Antibody variants against a PilZ domain-containing protein

Target, a PilZ domain-containing protein from Planctomycetota: MSEERRVSPRFGTNFPVTLYVDGNTFPANSINLSERGVCCETTEYFPSFTPVKITLDLPVKNETVEGFGIIVRVRNGMSAGAKGKTYLTSIHFDDIDSDERQKIATYLSVAGNINVG

Starting antibody Fv, with heavy (HC) and light (LC) chains each numbered sequentially: VH: DVQLQESGPSLVKPSQTLSLTCSVTGDPDDEDFESWIRKFPGNRLEYMGYVFISDIVHYNPSLKSRISITRDTSKNQYYLDLNSVTTEDTATYYCANYFQRYWGQGTLVTVSA VL: DIVLTQSPATLSVTPGNSVSLSCRASQSVGEFLHWYQQKSHESPRLLIKYASRRSSGIPSRFSGSGSGTDFTLSINSVETEDFGMYFCQQRYTLTFTFGGGTKLEIK

Modelled complex:
């Protein structure tokens, strides 16, 4: 049995993301996206392993992807603007239906210049 | 198509360290980390801890001074060490992926003098 | 720790009838509530994740509902293979906790 380990490539992105944590909503913007996860810039710190519900507002066809995941990594953001400190918050997807995953895959093939055919 | 299998001793003496191995085989495509859960006599389930691919760990606070979970990614193996065991640690020990979709068969460990 | 209280402790049912199992959390866990089935001498099997989403391969007679503190697992038209233990689990906090279980048995 041969298994090719595919590292899901990350592509630079900038689309709205909404994080639902602890009964609250937190708007953010994506930094990069893959089929396995998303990194977004947040103004709130969330510890690693924080469970989240997320919504990705993909710019192609105004499609929205909804799913669940966890925070796996938090790094200091680069922003020093009016909002103060920000964080680069990496989320690993747990449960995204196959239809929702297809939306992500289609978007990545267009935005990342992955061959679509 | 993902399989997890616990291995280790079935009998451990009080005050010793309980050491178990979880071996992962098959085609894991969304498994980034592994967890340990135990089931006591009387059907009570207790989360023990997990380790993530970046070696970040979380332990149940009730076990924090006694537990260690580590991994060897080259062997797809995860290790549980529980120090200073007592008879109250007698349980069936399971490894499972973090989202607990795949579970091992479990291994009964008895702590007895 | 978040305490999950399952009721009833034992539920006797004739195959073909429908049942509901309750799980109540000591504080809100949002949608981060999962259900497991465990038959004798088997490992737990994930049935429902995130309160209402069936895990892959789970028959449609199983469904989940609720959010916050009150959750229900429903089994429509119970089959003989469904008898066993049912546990709820919260994964809202870092220290996951399980309910005490409901035993589903033949009447």
């Amino acid at each position: 049995m041969s298994e090719e380990r595919r590292v899901s490539p990350r592509f630079g992105t900038n689309f709205p993301v909404t994080l639902y944590v602890d009964g609250n909503t937190f708007p953010a913007n994506s930094i990069n996206l893959s089929e396995r996860g998303v990194c977004c810039e947040t103004t709130e710190y969330f510890p690693s392993f924080t469970p989240v519900k997320i919504t990705l507002d993909l710019p192609v066809k105004n499609e929205t992807v909804e799913g669940f995941g966890i925070i796996v990594r938090v790094r200091n953001g680069m922003s020093a603007g009016a909002k103060g400190k920000t964080y680069l918050t990496s989320i690993h997807f747990d449960d995204i239906d196959s239809d929702e995953r297809q939306k992500i895959a289609t978007y990545l093939s267009v935005a990342g210049n992955i061959n679509v055919g | 198509d993902v399989q997890l299998q616990e291995s280790g001793p079935s009998l451990v003496k009080p005050s010793q360290t309980l050491s178990l191995t979880c071996s992962v085989t098959g085609d894991p495509d969304d498994e980034d980390f592994e967890s340990w859960i135990r089931k006591f006599p009387g059907n009570r389930l207790e989360y023990m801890g997990y380790v993530f691919i970046s070696d970040i760990v979380h332990y149940n606070p009730s076990l924090k001074s006694r537990i260690s979970i580590t991994r060897d990614t080259s062997k797809n193996q995860y290790y549980l060490d529980l120090n200073s065991v007592t008879t109250e640690d007698t349980a069936t020990y399971y490894c499972a992926n973090y989202f607990q979709r795949y579970w091992g068969q479990g291994t009964l460990v008895t702590v007895s003098a | 720790d978040i305490v999950l209280t399952q009721s009833p402790a034992t539920l006797s049912v004739t195959p073909g009838n429908s049942v509901s199992l309750s799980c109540r959390a000591s504080q809100s866990v949002g949608e981060f509530l999962h259900w497991y089935q465990q038959k004798s001498h088997e490992s737990p099997r994930l049935l429902i994740k995130y309160a209402s989403r069936r895990s892959s391969g789970i028959p449609s007679r199983f469904s989940g509902s609720g959010s916050g503190t009150d959750f229900t697992l429903s089994i429509n038209s119970v089959e003989t293979e469904d008898f066993g233990m049912y546990f709820c689990q919260q994964r809202y906090t870092l220290t996951f906790t399980f309910g005490g279980g409901t035993k589903l048995e033949i009447k």

All structures and binding effects here are predicted by computation, not measured.

Q: Which direction does predicted binding move with HC D29→W and I56→Y?

A: Sharply downward from the starting design, our reference. HC D29 grazes target R36 and HC I56 rests on target F49. The bulkier rings may not fit, but the variant has no reliable pose to show this.

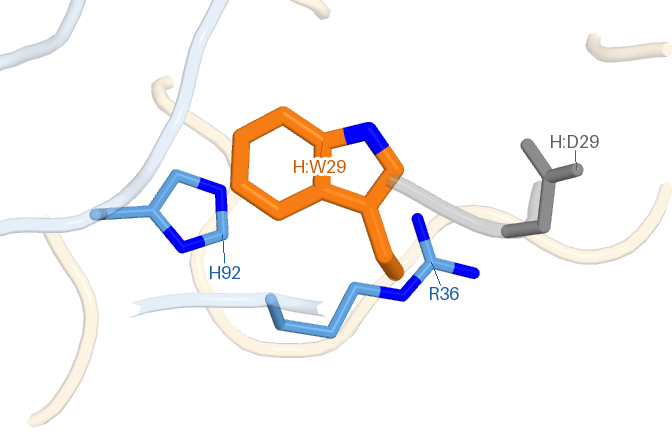
HC D29→W near target R36 and H92, overlaid on the reference pose, with the old side chain gray, the new orange and target residues blue. Throughout, dashed lines are the polar contacts of just the one model drawn; a bond that most other predictions lack is treated as absent in the text.

Q: How would binding shift with HC P28→D and I56→V plus LC Y50→I and R91→T?

A: It would likely weaken greatly. LC Y50, in CDR-L2, lies against target F68 and hydrogen-bonds to D94. Isoleucine lacks its ring and hydroxyl, a plausible cost, though the variant's placement is uncertain.

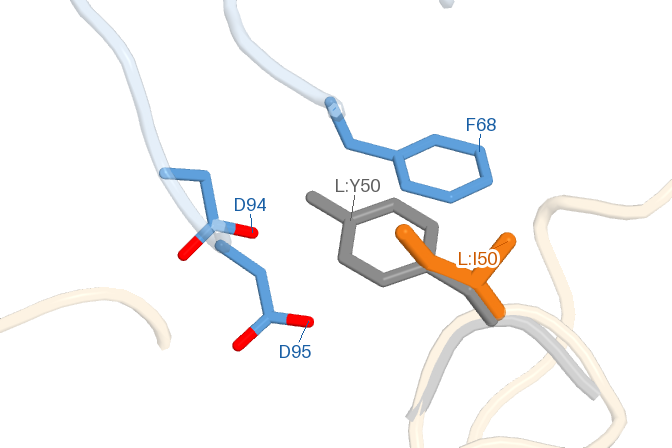
LC Y50→I near target F68, D94 and D95, overlaid on the reference pose.

Q: Does binding get worse or better with HC F52→I, I56→P and Y98→G plus LC R53→T?

A: Worse, most likely. HC I52 preserves contact with target F49 and V72, but HC P56 hardly reaches F49 and HC G98 loses I70. LC T53 gives up target F68 and a salt bridge to D97 for a hydrogen bond to D95, apparently too little compensation.

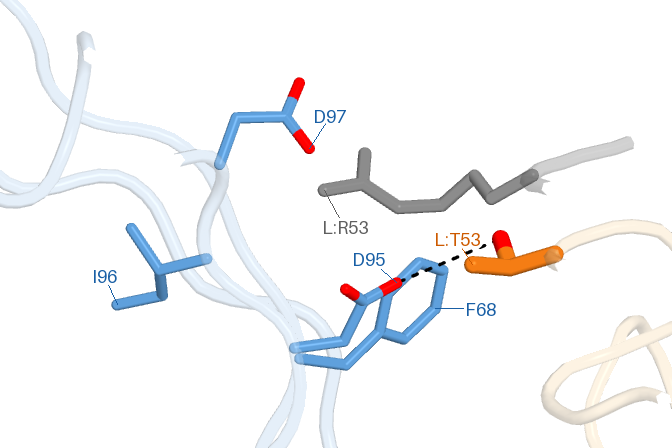
LC R53→T beside target F68, D95, I96 and D97.

Q: If the binder carried LC K49→R and Y50→M, would binding get stronger?

A: No, it is predicted to weaken greatly, with no dependable pose. Framework LC K49 forms a salt bridge with target D95. Arginine keeps that charge, so suspicion falls more on methionine, which cannot reproduce the tyrosine's hydrogen bond.

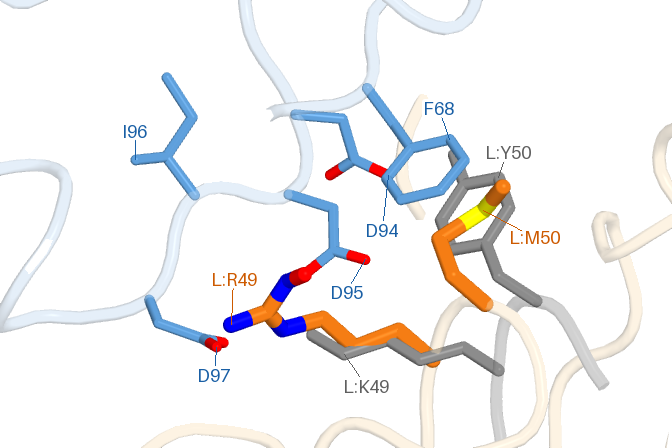
LC K49→R and Y50→M beside target F68 and D94 through D97.

Q: Do LC F32→V and Y50→R help or hurt?

A: They hurt predicted binding badly. LC F32, in CDR-L1, covers target P51, V52 and F68. Both replacements remove rings from around F68, which may explain why no convincing pose emerges.

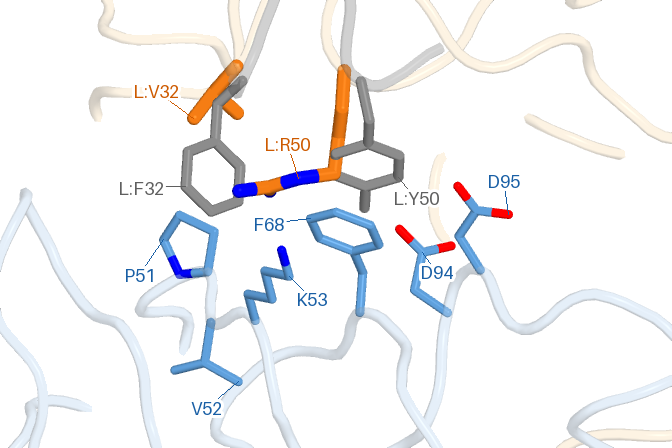
LC F32→V and Y50→R beside target P51, V52, F68 and D94.

Q: Do HC D29→V, F52→L and V57→I plus LC L94→I weaken or strengthen the grip?

A: They strengthen it in the prediction, and this variant becomes the reference. The pose shifts, and HC V29 leaves target R36 for R5 and R6. HC L52 keeps target F49 but loses V72, HC I57 brushes F49, and LC I94 stays on it. HC H58 also reaches target F49, and HC F33 meets H92. Better seating around F49 may matter, but no replacement can be credited alone.

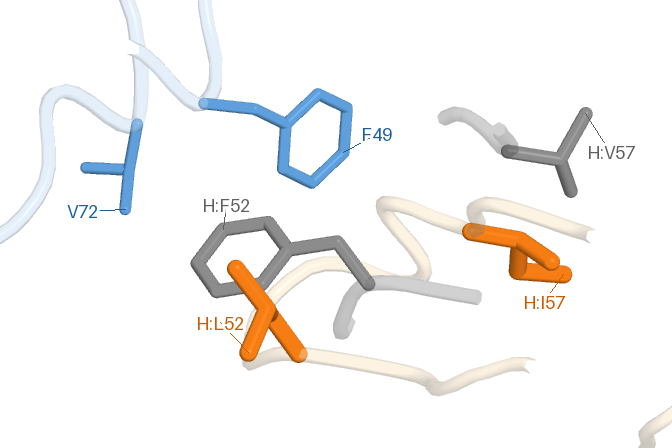
HC F52→L and V57→I beside target F49 and V72.

Q: Which way does binding move with HC F99→L and R101→K plus LC R91→L and Y92→L?

A: Steeply downward, as modelled. HC F99, in CDR-H3, spans target I70, H92, F93 and D94, whereas leucine keeps only D94. HC K101 loses arginine's salt bridge to target D95, and LC L92 loses the hydrogen bond to D22. Shorter reach and the missing hydroxyl probably both count.

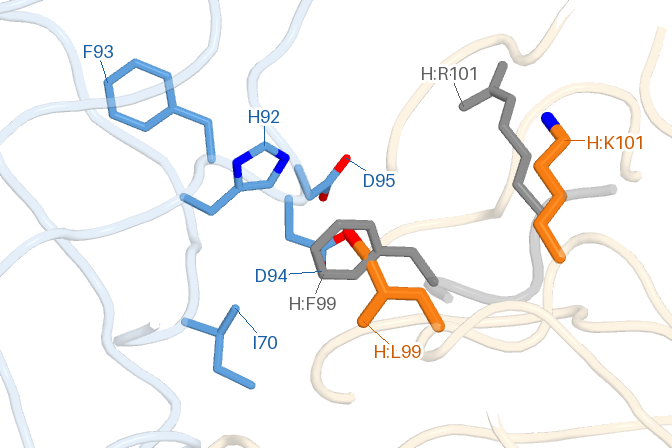
HC F99→L and R101→K beside target I70 and H92 through D95.

Q: How would binding shift with HC D30→W, D32→G and Y50→N plus LC E31→T?

A: It would likely weaken. HC W30 loses target R36, while HC N50 still meets F49. Two salt bridges disappear, HC D32 with target R5 and LC E31 with target K53, suggesting that these acids suit their basic neighbors.

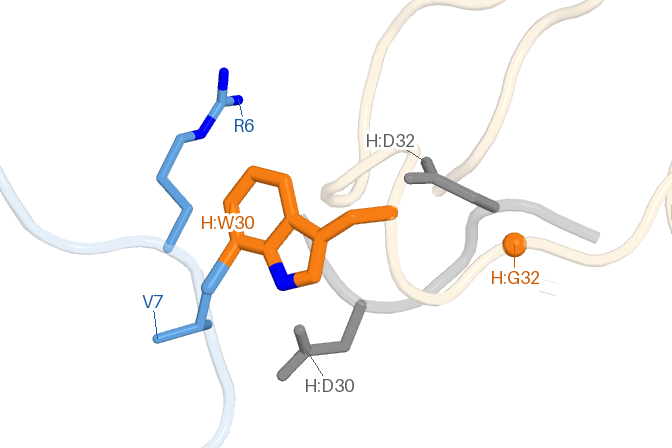
HC D30→W and D32→G near target R6 and V7, with the old binder overlaid on the new pose.

Q: Is binding worse or better with LC F32→M and Y50→D?

A: Much worse, most likely, and the pose is unresolved. Both rings beside target F68 are gone, and aspartate could bring negative charge close to target D94.

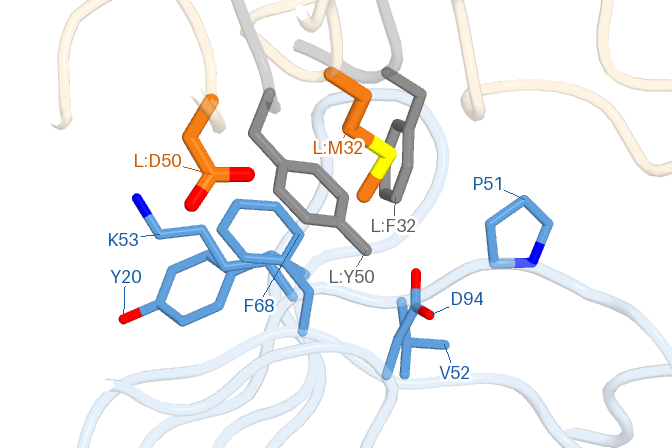
LC F32→M and Y50→D beside target P51, V52, F68 and D94.

Q: Would HC L52→D, F99→L and R101→T plus LC F32→N make binding stronger?

A: No, it is expected to be far weaker, with no trustworthy placement. Polar groups replace hydrophobic contacts with target F49 and P51, the charge partnering target D95 goes, and the ring over target H92 is lost. Any of these could contribute.

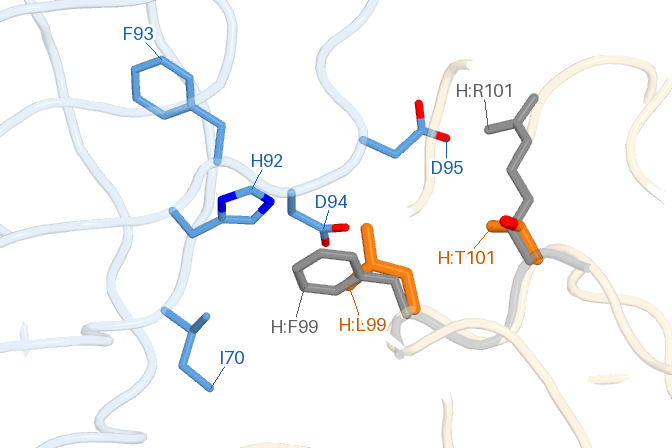
HC F99→L and R101→T near target I70 and H92 through D95, overlaid on the reference pose.

Q: Do HC V29→T, E31→Y and Y50→D plus LC Y50→V help or hurt?

A: They hurt, by prediction. HC T29 loses target R5 and R6, HC Y31 finds no partner, and HC D50 sets a charge against nonpolar target F49. LC V50 retains target F68 but loses D94, suggesting that hydrophobic contact covers only part of tyrosine's job.

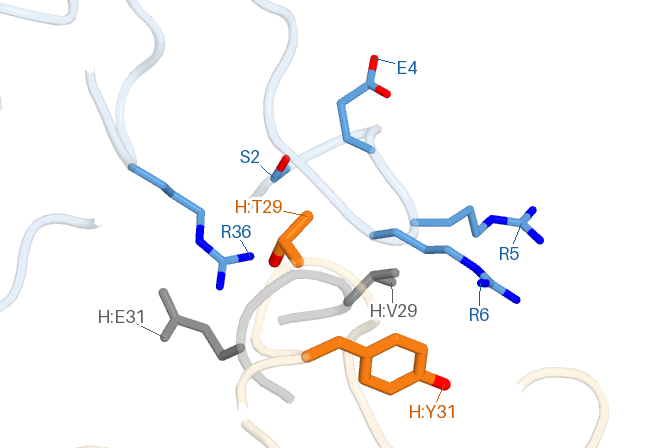
HC V29→T and E31→Y near target R5, R6 and R36.

Q: Do HC E31→D and F33→Y weaken or strengthen the grip?

A: Neither, the predicted grip is essentially unchanged and the reference stays. Neither acid at HC 31 touches the target consistently. HC Y33 loses target H92, so that contact seems dispensable, or is offset as LC R53 gains a salt bridge to target E66.

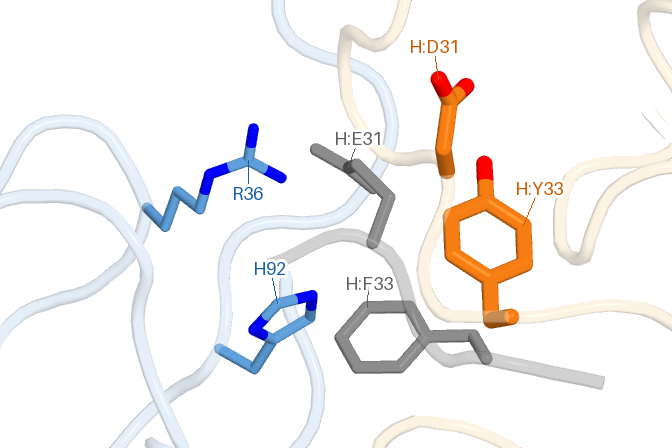
HC E31→D and F33→Y near target R36 and H92.

Q: Which direction does binding move with HC Y98→W and LC R91→W?

A: Nowhere; it stays about flat in the model, so neither is kept. LC W91 settles against target P51 and I70, where arginine only skims P51 and D94, while HC W98 loosens its hold on I70. Gain and loss may cancel.

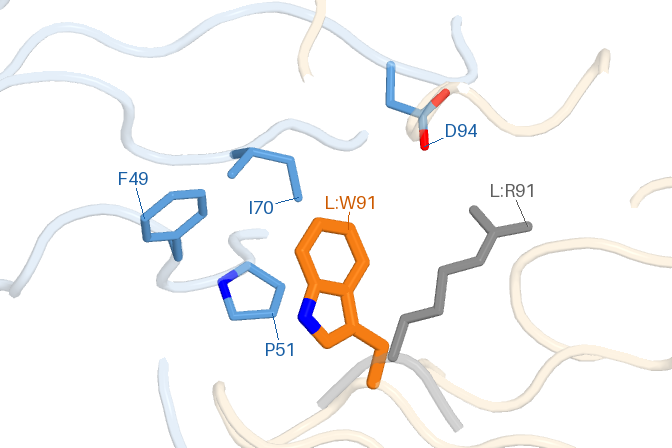
LC R91→W beside target F49, P51, I70 and D94.

Q: How would binding shift with HC F33→Q and L52→I?

A: It would probably strengthen, making this variant the reference. HC I52, in CDR-H2, moves from target F49 to H92, which HC Q33 now touches only lightly, and HC Y98 leaves target I70. Isoleucine may fit better with the neighboring ring gone, but the contacts do not clearly explain the gain.

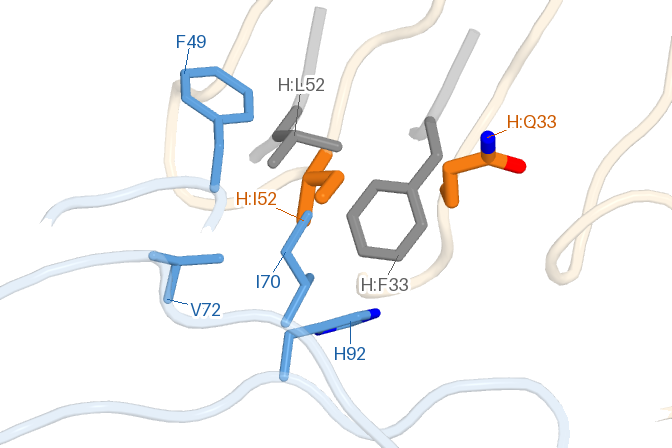
HC F33→Q and L52→I beside target F49, I70, V72 and H92.

Q: Does binding get worse or better with HC Y50→K, I56→T and Y98→A plus LC E31→F?

A: Far worse, most likely. The pose shifts, HC K50 loses target F49, and HC T56 keeps F49 but loses V72. HC A98 forfeits target R36 and a hydrogen bond to target R101. LC F31 reaches target F68 but cannot pair with K53. The damage is probably shared.

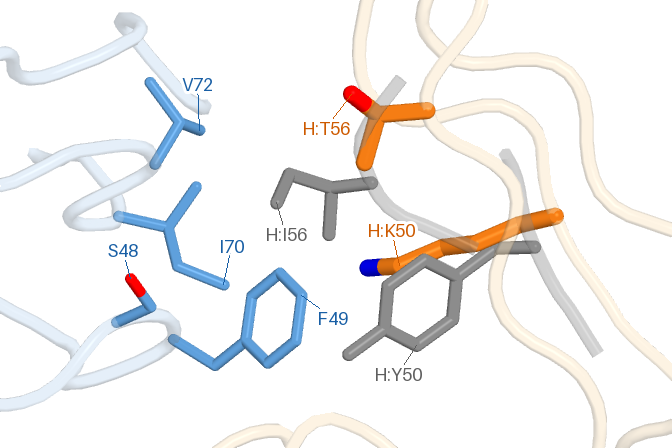
HC Y50→K and I56→T beside target S48, F49, I70 and V72.

Q: With HC V29→D and I53→L, would binding get stronger?

A: No, it is predicted to weaken. HC V29 only grazes target R36, whereas aspartate contacts V7 and R36 and hydrogen-bonds to S8. HC L53 gains faint contacts, while HC E31 loses target R36. The added contacts leave the decline unexplained.

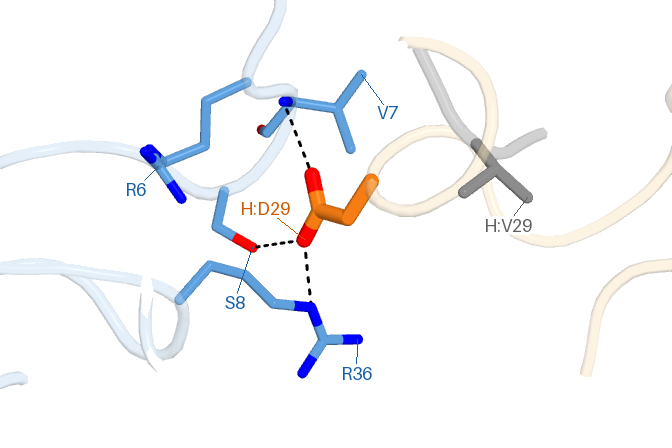
HC V29→D near target R6, V7, S8 and R36, with the old binder overlaid on the new pose.

Q: Do HC V29→D and D55→E help or hurt?

A: They hurt predicted binding. HC D29 gains a salt bridge to target R36, and HC 55 stays clear of the target. However, HC I52 leaves target H92 and LC K49 loses its bridge to D97. Both variants restoring HC D29 fall back, hinting that valine suits this loop better, though neither isolates it.

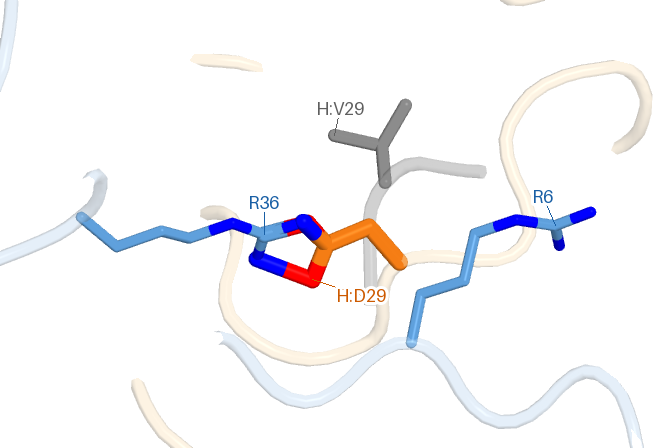
HC V29→D near target R6 and R36.

The best design carries HC D29→V, F33→Q, F52→I and V57→I plus LC L94→I. Its predicted binding is far better than the start's, with moderate confidence in the interface.

Final sequence: VH: DVQLQESGPSLVKPSQTLSLTCSVTGDPVDEDQESWIRKFPGNRLEYMGYVIISDIIHYNPSLKSRISITRDTSKNQYYLDLNSVTTEDTATYYCANYFQRYWGQGTLVTVSA VL: DIVLTQSPATLSVTPGNSVSLSCRASQSVGEFLHWYQQKSHESPRLLIKYASRRSSGIPSRFSGSGSGTDFTLSINSVETEDFGMYFCQQRYTITFTFGGGTKLEIK

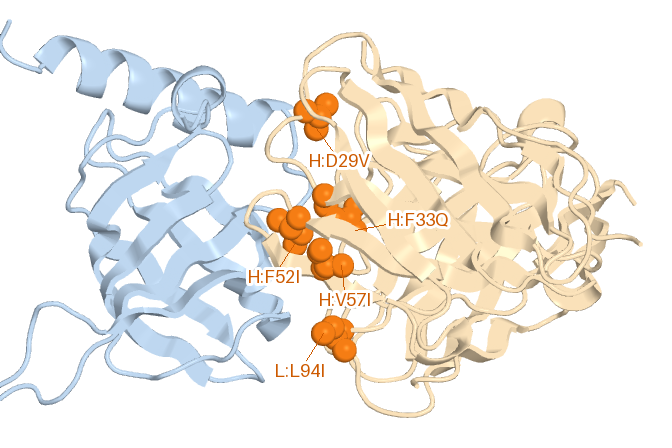
The final complex, with the target pale blue, the binder pale orange and changed side chains as orange spheres.

The predictions favor aromatic side chains at LC F32 and Y50 around target F68, with the tyrosine hydrogen-bonding to D94, and at HC F99 against target H92 and D94. They favor HC Y50, HC I56 and LC I94 as hydrophobic cover for target F49, HC I52 against H92, and a large ring at HC 98. Around these, they favor complementary charges: LC E31 for target K53, HC D32 for R36, and LC K49, R53 and R91 for target D95 and D97, E66 and D94 respectively.

Although replacements always come in groups, the predictions argue against removing the rings at LC 32 and 50 or HC 50, 98 and 99, putting charge against target F49, or restoring aspartate at HC 29 just to gain a salt bridge.